Designing a minibinder for a fungal protein kinase

The target is a protein-serine/threonine kinase from fungi.

Target sequence: MSNYVGIICTKTRVHNVIQEAIDNAKFICQDYYFLSNPPKIELYCPTSLEFPYVPSHLHHMLFELIKNCLRATVELYGEDADSYPPIKVIVASGNEDIAIKISDEGGGISRSALEKVWTYMYTTADNTPDLEDSFDQTDFKAPLAGFGYGLPLSRLYARYFGGDLKIISMENYGTDAYLHLSRLSDSEEPLC

Starting binder sequence: ESERETFEEILEVIEEIREEYPDDEDVQELLQILIKIAEESGSIEDLEFILNILKMFFNGKITFAELLNKVFYFVYFRLNR

This is the structural model for those sequences.
């Protein structure tokens, strides 16, 4: 394949990858909560934008972030809400990188909870079954709740390859995630 | 039971890697993520996969970048189902 060097696609179509992640996250959210009208996700990304990256890794990072936004939104407003504030995904391209901002109005998280997301020990304590032991609701929330190591893994991946993942949250309002990705080299370095 | 034995072996290999890379924050962070994944796994196949990639890294058969990519694929394809 002329567009691949190992698992890196030199011409990753960023819009298409993100839209697929959006569609998959909405489907899981709608199915899990039995929603008639899931939260809308507004994607602002040039359809022609290409970027050398690993498409599946980009998909996974966006999928995890969007799932968090959907969970926060539905949990705040309830499964029976007539409407939800939209989740916004904005992609800005530079010469050497792209920045992806994912914003929700899902109530935000406290600074102490945010610190727990990044600690290497937090997920063992936070993932005990008794945190979600309402037996009628536990089964519905398990896929979204089983999510605790995806954010640390995504940040580690982004940082290792020259980017970053930052989360800025306003408790009682919402959360912004900033994903900065550097071009992956089209060199011989193996990534498989 | 065999899951427990495999999990203990994972922890032993992780400790050996920590001793080899004591000041490498990226390695340390990935090892902690792998501990969490292994603790929450109910599948011997998942535990054996984790053990195998850790041994490959420790023995120099794969680089850290390759280890990181294998964990990324594993999480995406195996644990989000």
């Amino acid at each position: 394949m002329s567009n691949y060097v190992g698992i890196i696609c030199t011409k990753t179509r960023v819009h298409n990858v993100i839209q697929e992640a959006i569609d998959n996250a909405k489907f899981i959210c709608q199915d899990y909560y039995f929603l008639s009208n899931p939260p809308k996700i507004e994607l602002y990304c040039p359809t022609s934008l290409e970027f050398p990256y690993v498409p599946s890794h980009l998909h996974h990072m966006l999928f995890e972030l969007i799932k968090n936004c959907l969970r926060a939104t539905v949990e705040l407003y309830g499964e029976d809400a007539d409407s939800y504030p939209p989740i916004k995904v904005i992609v800005a391209s530079g010469n050497e990188d792209i920045a992806i901002k994912i914003s929700d109005e899902g109530g935000g998280i406290s600074r102490s909870a945010l610190e727990k997301v990044w600690t290497y020990m937090y997920t063992t304590a936070d993932n005990t079954p008794d945190l979600e032991d309402s037996f009628d609701q536990t089964d519905f929330k398990a896929p979204l709740a089983g999510f605790g190591y995806g954010l640390p893994l995504s940040r580690l991946y982004a940082r290792y390859f020259g980017g970053d993942l930052k989360i800025i949250s306003m408790e009682n309002y919402g959360t912004d995630a900033y994903l900065h990705l550097s071009r992956l080299s089209d060199s011989e370095e193996p990534l498989c | 039971e065999s899951e427990r034995e495999t999990f203990e072996e994972i922890l032993e290999v992780i400790e050996e890697i920590r001793e080899e890379y004591p000041d490498d924050e990226d390695v340390q962070e990935l090892l902690q993520i792998l501990i969490k994944i292994a603790e929450e796994s109910g599948s011997i196949e998942d535990l054996e996969f984790i053990l195998n990639i850790l041994k490959m890294f420790f023995n120099g058969k794969i680089t850290f970048a390759e280890l990181l990519n294998k964990v990324f694929y594993f999480v995406y394809f195996r644990l989000n189902r």

All structures and effects described here come from computation, and none from experiment.

The first candidate is L30I+I37S+E40I+L79F. In the starting binder, L30 rests on the target's L156, while I37, E40 and L79 gather around its Y149. According to the prediction, the set makes the binder much worse at holding the target. S37 makes a backbone hydrogen bond with Y149, I40 moves to target L131, and E29 loses its salt bridge to target R155. Thinner packing around Y149 may be part of the cost.

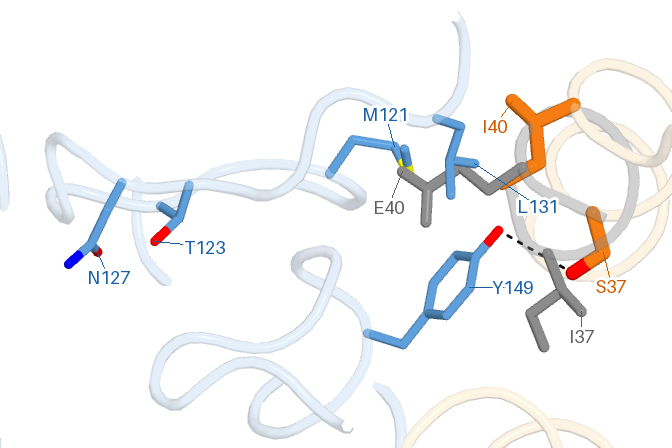
E40I and I37S near target Y149 and L131, with old side chains in gray, new ones in orange and target residues in blue. Throughout, dashed lines are the polar contacts of just the one model drawn; the text counts only contacts that most of the models share.

Next comes D26F+E39H+E66S+V71Y. D26 lies against target L156 and Y160, E39 grazes T124, E66 touches C192, and V71 sits on L153. Under these mutations, predicted affinity drops sharply. No reliable bound structure emerges, so there are no new contacts to inspect. One possibility is that tyrosine is too large for the space V71 occupies.

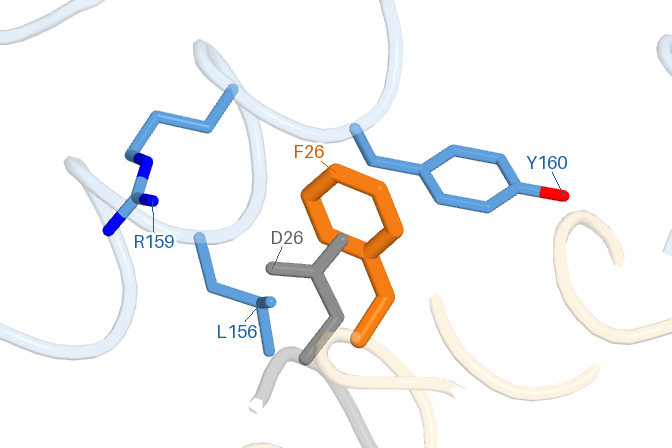
D26F with target L156, R159 and Y160.

D26F+Y76F changes the same aspartate on helix 2, along with a tyrosine on helix 4 that hydrogen bonds to target H59 and leans on H59 and H60. In our computational screen, the pair is predicted to strengthen binding, and it becomes the parent. F26 covers target L156, R159 and Y160, while F76 settles against H60, E64, G150 and L153. A ring probably suits the greasy L156 and Y160 better than a carboxylate, and dropping the hydroxyl may let residue 76 reach L153. Either could be responsible.

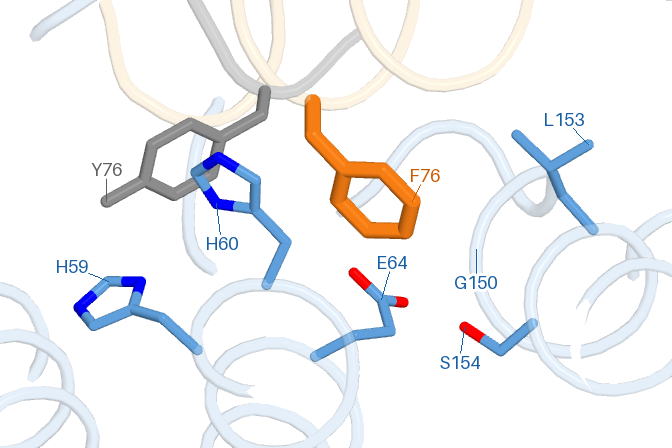
Y76F with target H59, H60, E64, G150, L153 and S154.

I37Y+F72W+Y73N+N80F mostly concerns helix 4. F72 nestles among target H57, H60, M61, L153 and Y157, Y73 hydrogen bonds to S56, and N80 brushes F63. On helix 2, I37 contacts target Y149. The prediction is that this binder holds the target less well. W72 extends to target G150 and S154 and F80 finds H59 and F63, but N73 loses the hydrogen bond and hardly reaches the target. Touching more of the surface need not mean a better fit.

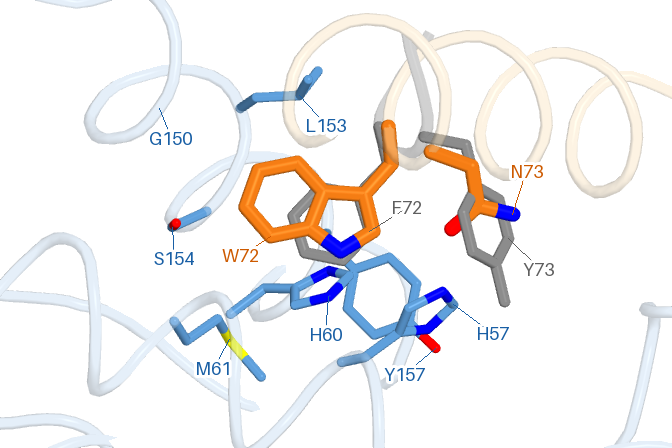
F72W and Y73N with target H57, H60, M61, L153 and Y157.

I33R acts alone, on an isoleucine that lies against target P152 and L153. With this mutation, computed affinity falls steeply, and the binder finds no convincing pose. The likely reason is that a long, charged side chain is pushed onto a nonpolar patch, where it must shed water with little compensation.

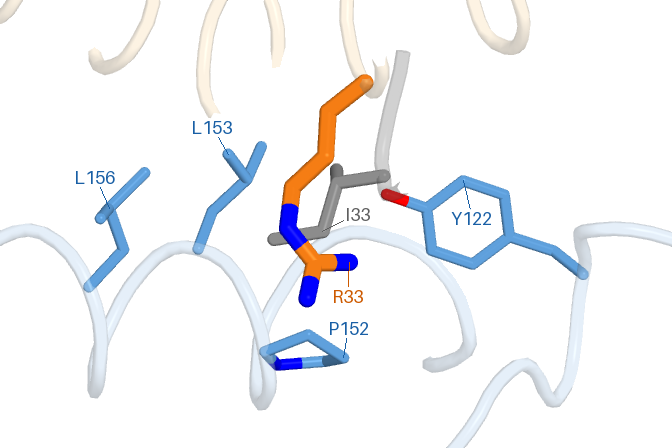
I33R with target Y122, P152, L153 and L156.

In L30I+R78E+N80Y+R81D, L30 contacts target L156 and N80 skims F63, while neither arginine touches the target consistently. Our screen predicts weaker binding. I30 stays on L156, Y80 gains contact with F63, and the new acids remain clear of the target. These contacts do not explain the loss.

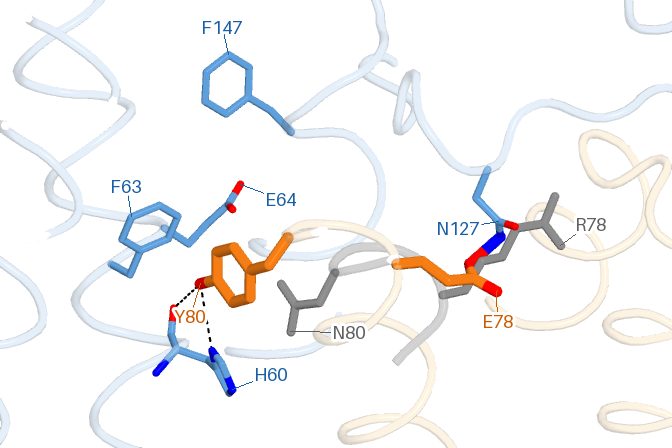
N80Y and R78E with target H60, F63, E64, N127 and F147.

E66K+L68K+F72M+V75L reworks the middle of helix 4. E66 just reaches target L191, L68 lies across L156, Y157 and Y160, F72 fills its site between H57 and L153, and V75 meets L153. According to the prediction, the binder becomes far worse at holding the target, with no dependable complex. Burying a lysine at 68 is a plausible cause, though losing the ring at 72 could matter too.

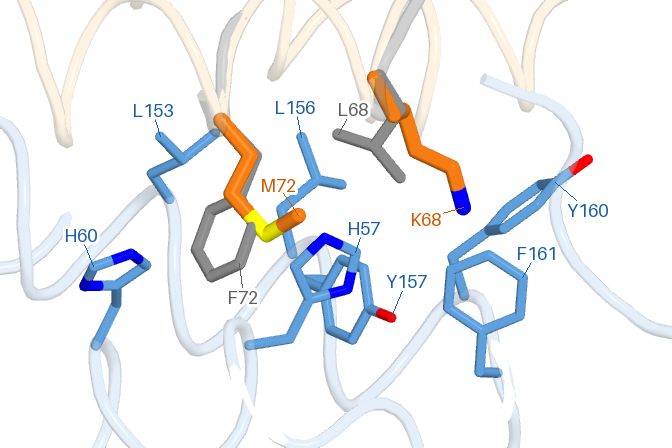
F72M and L68K laid onto the parent's pose, with target H57, H60, L153, L156, Y157 and Y160.

F26W+F72I+Y73H+F76L swaps aromatic residues on both helices. F26 covers target L156, R159 and Y160, Y73 bonds to S56, and F72 and F76 share H60 and L153. Under these changes, predicted affinity goes down. W26 and H73 keep those partners, but the binder shifts, I72 loses target M61, and L76 retains only H60. The smaller side chains at 72 and 76 probably fill this surface less well.

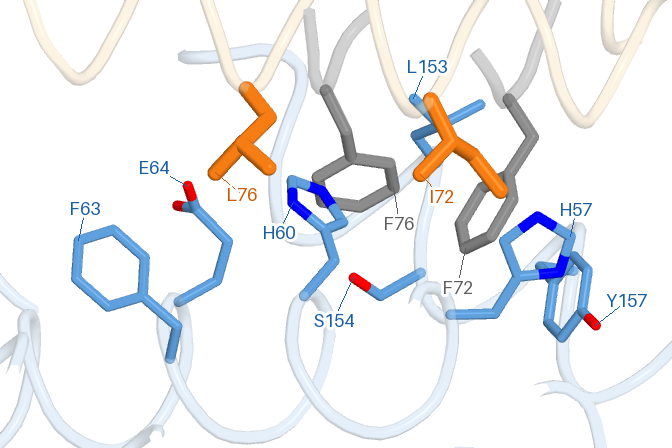
F72I and F76L with target H57, H60, F63, E64, L153 and Y157.

A65L+F76L enlarges an alanine that touches target Y160 and again replaces the ring lying against H60, E64, G150 and L153. In the screen, this is predicted to weaken binding. L65 adds target I7, Y157 and F161, but the pose moves, L76 loses L153, and F72 comes away from M61. Leucine at 76 is common to this candidate and the previous one, which makes it a suspect without clearing L65.

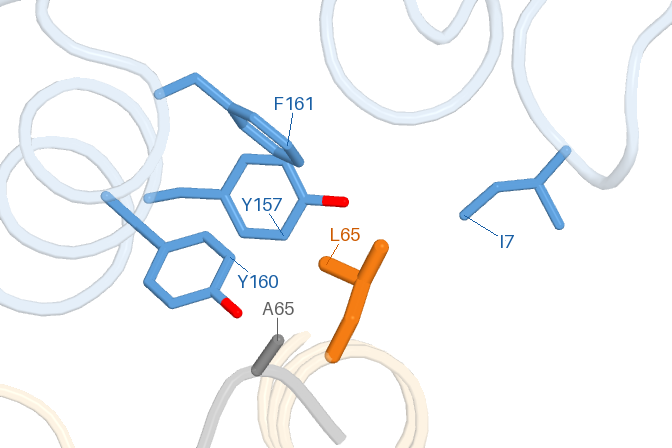
A65L with target I7, Y157, Y160 and F161.

The next candidate is Q32K+A65G+F72Y+F76E. Q32 has no lasting partner, A65 touches target Y160, and the two phenylalanines sit against H60 and L153. The prediction has this binder holding the target less firmly. In a shifted pose, E76 gains a hydrogen bond to target H60 and a salt bridge to K67, but also sits near the like charge of E64. Neither Y72 nor E76 packs against L153, and the new polar bonds seem not to repay that loss.

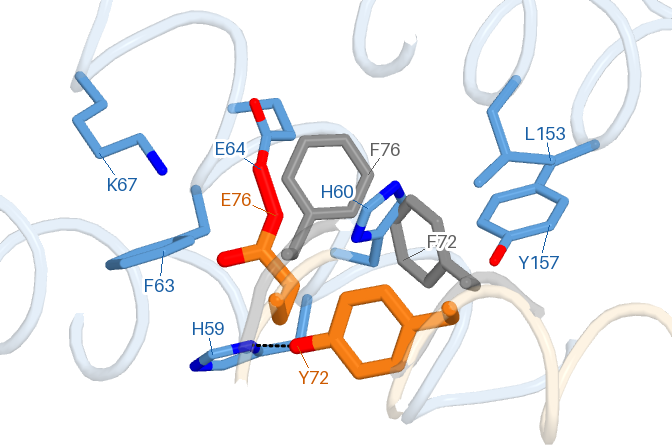
F72Y and F76E, with the old binder laid onto the new pose, beside target H60, E64, K67 and L153.

In E40I+F64Q+E66Y+V75F, the outgoing E40 hydrogen bonds to target Y149, F64 rests on Y160, E66 grazes L191, and V75 contacts L153. With these mutations, modelled affinity declines. F75 spreads onto target Y149 and G150 and Y66 reaches C192, but the hydrogen bond from 40 is gone, I37 leaves Y149, and F26 leaves R159. The bulky F75 may be displacing I37, and Q64 offers Y160 a less hydrophobic partner.

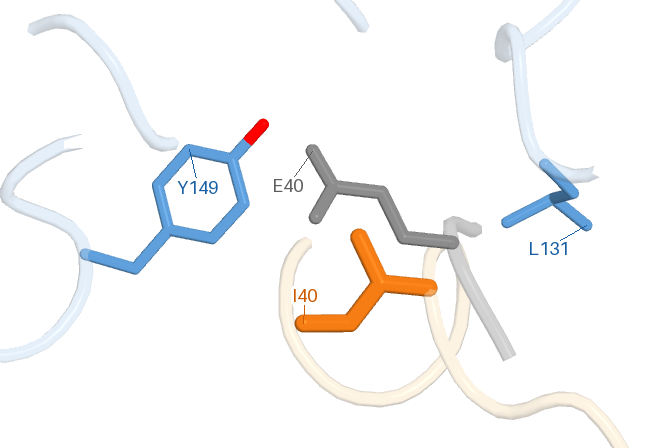
E40I, with the old binder laid onto the new pose, beside target L131 and Y149.

I37A+L68F shrinks the residue on target Y149 and enlarges the one on L156, Y157 and Y160. Our screen predicts much weaker binding. A37 scarcely reaches Y149, and although F68 adds L153, the binder shifts, separating I33 from target P152 and K36 from target Y120. A gap at 37 or crowding at 68 could each unseat helix 2.

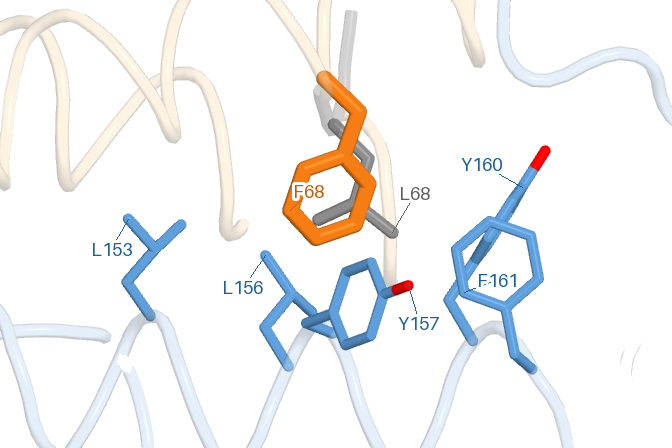
L68F with target L153, L156, Y157, Y160 and F161.

F64L is a single mutation of the ring that rests on target Y160. According to the prediction, it makes the binder worse at holding the target. L64 still touches Y160, but F26 loses target R159 and L68 loses L156. This suggests that the phenylalanine helps position its neighbors as well as making its own contact.

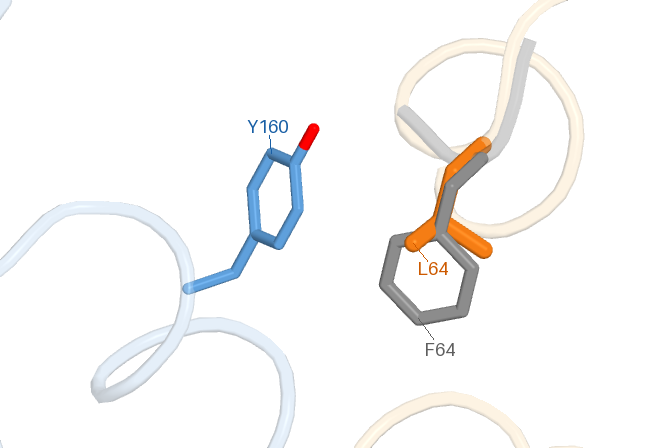
F64L with target Y160.

E25R+L68A+V71Y+N80Y follows. E25 forms a salt bridge with target R159, L68 spans L156, Y157 and Y160, V71 meets L153, and N80 brushes F63. Under this set, predicted affinity plunges, and no credible pose is found. Arginine facing arginine, a cavity at 68 and crowding at 71 are all possible causes. Both candidates with V71Y have lost their pose.

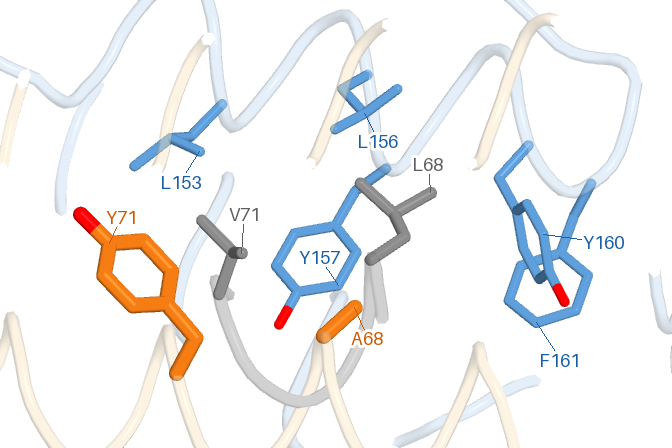
L68A and V71Y with target L153, L156, Y157, Y160 and F161.

Q32L changes a helix 2 glutamine that makes no regular contact with the target. In our screen, it is predicted to strengthen binding, and it is carried into the parent. L32 lies against target Y122, although E40 lets go of Y149. The leucine probably extends the hydrophobic edge of the interface.

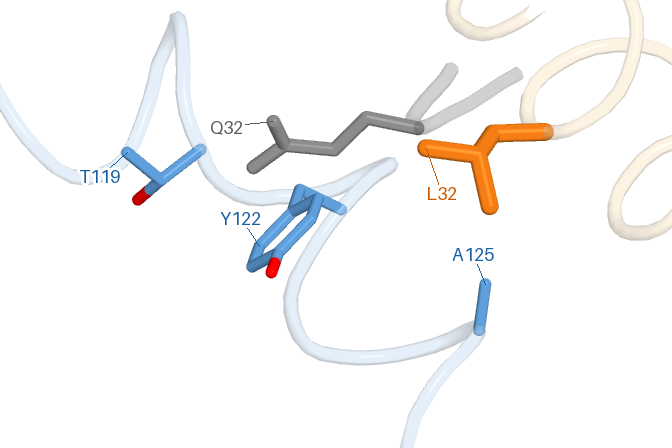
Q32L with target T119, Y122 and A125.

In K36S+E66Q+N69M+Y73D, K36 starts out against target Y120, M121 and Y149, and E66 against C192. N69 hydrogen bonds to target H57, which Y73 also touches. The prediction is that this binder holds the target better, so it becomes the parent. The pose shifts, and M69 reaches into a hydrophobic cluster of target I7, Y157, F161 and L191. Q66 lies along target P190 to C192 and hydrogen bonds to the C192 backbone, S36 bonds to the Y120 backbone, and D73 bonds to H57. Methionine's burial is an attractive explanation, but no mutation here is tested alone.

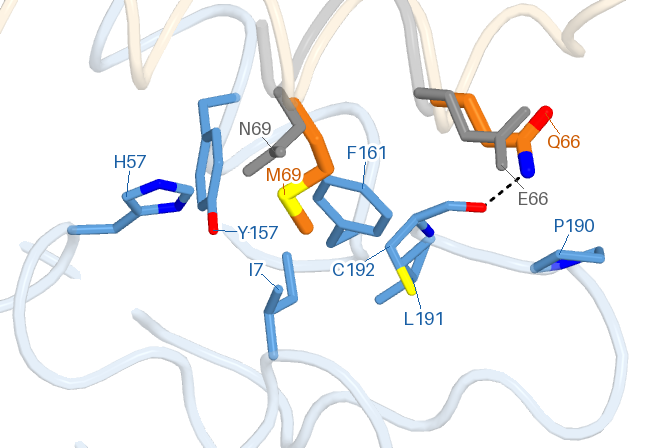
N69M and E66Q with target I7, H57, Y157, F161, P190, L191 and C192.

L32D+R78E places acids where L32 now contacts target Y120 and R78 grazes Y149. Under this pair, predicted affinity holds roughly steady, and the parent stays. Neither new side chain keeps a target contact. In this pose, the leucine at 32 appears to matter less than when it was introduced.

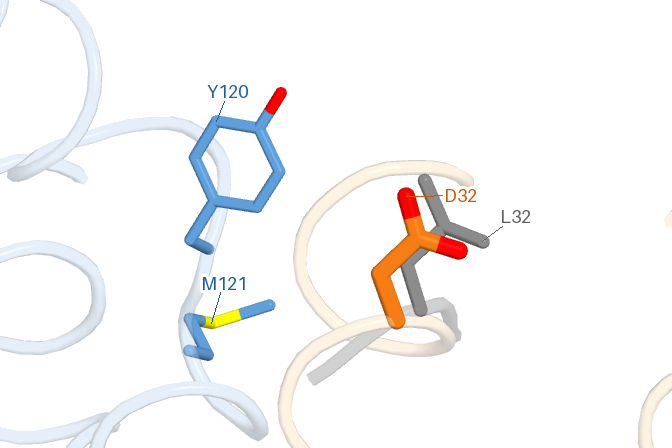
L32D with target Y120 and M121.

F26R+E40K+Q66H+L68Y alters both helices. F26 covers target L156, R159 and Y160, E40 skims Y149, Q66 follows P190 to C192, and L68 sits among L156, Y157, Y160 and F161. Our screen predicts a large loss of binding, with no trustworthy pose. R26 would bring a positive charge next to target R159, and Y68 may not fit where leucine does.

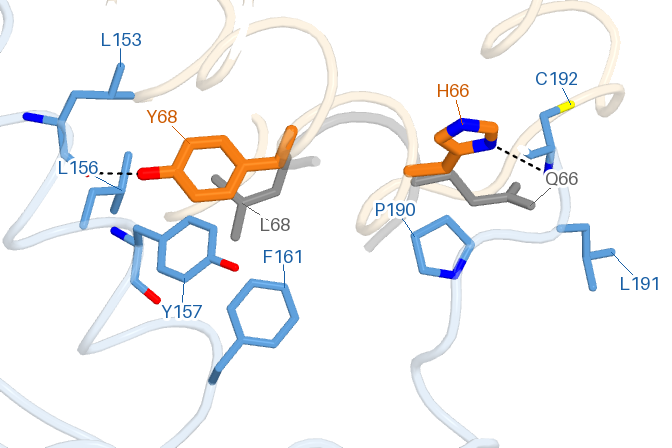
L68Y and Q66H with target L153, L156, Y157, F161, P190, L191 and C192.

The best design is therefore the standing parent, D26F+Q32L+K36S+E66Q+N69M+Y73D+Y76F. It is predicted to bind far better than the starting binder, and its interface is modelled with confidence.

Final binder sequence: ESERETFEEILEVIEEIREEYPDDEFVQELLLILISIAEESGSIEDLEFILNILKMFFNGKITFAQLLMKVFDFVFFRLNR

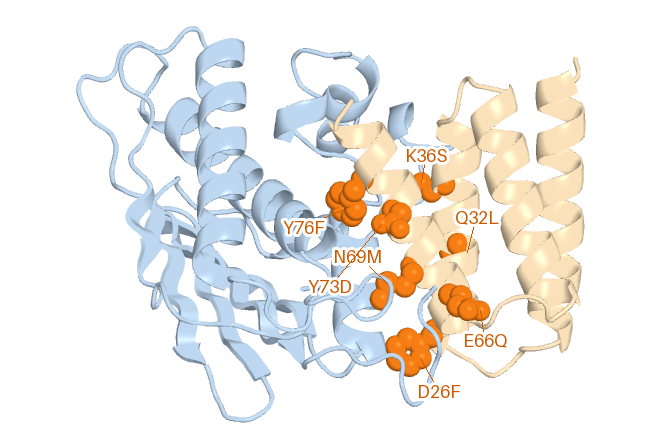
The final complex, with the target in pale blue, the binder in pale orange and the side chains that differ from the start as orange spheres.

For this target, the predictions favor a hydrophobic face, built from helices 2 and 4, over target P152, L153, L156, Y157, Y160 and F161. The binder does best with phenylalanine at 26 and 64 against target Y160, and at 72 and 76 near target H57 and H60. Between them it keeps aliphatic residues of moderate size: L30, I33, L68, V71 and V75, with I37 on target Y149. The evidence is most direct for I33 and F64, each changed alone. Every replacement of L68 or F72 also comes with weaker predicted binding, though always alongside other mutations.

Around that core, the predictions favor a combination of flexible, nonpolar M69, reaching target I7, F161 and L191, with hydrogen bonding side chains at 36, 66 and 73. Leucine at 32 helps in one pose but seems dispensable in the final one. They argue against charge at 33 and, less directly, at 26, 68 and 76, against rings at 68 and 71, and against shrinking 37 or giving up the phenylalanines at 64, 72 and 76.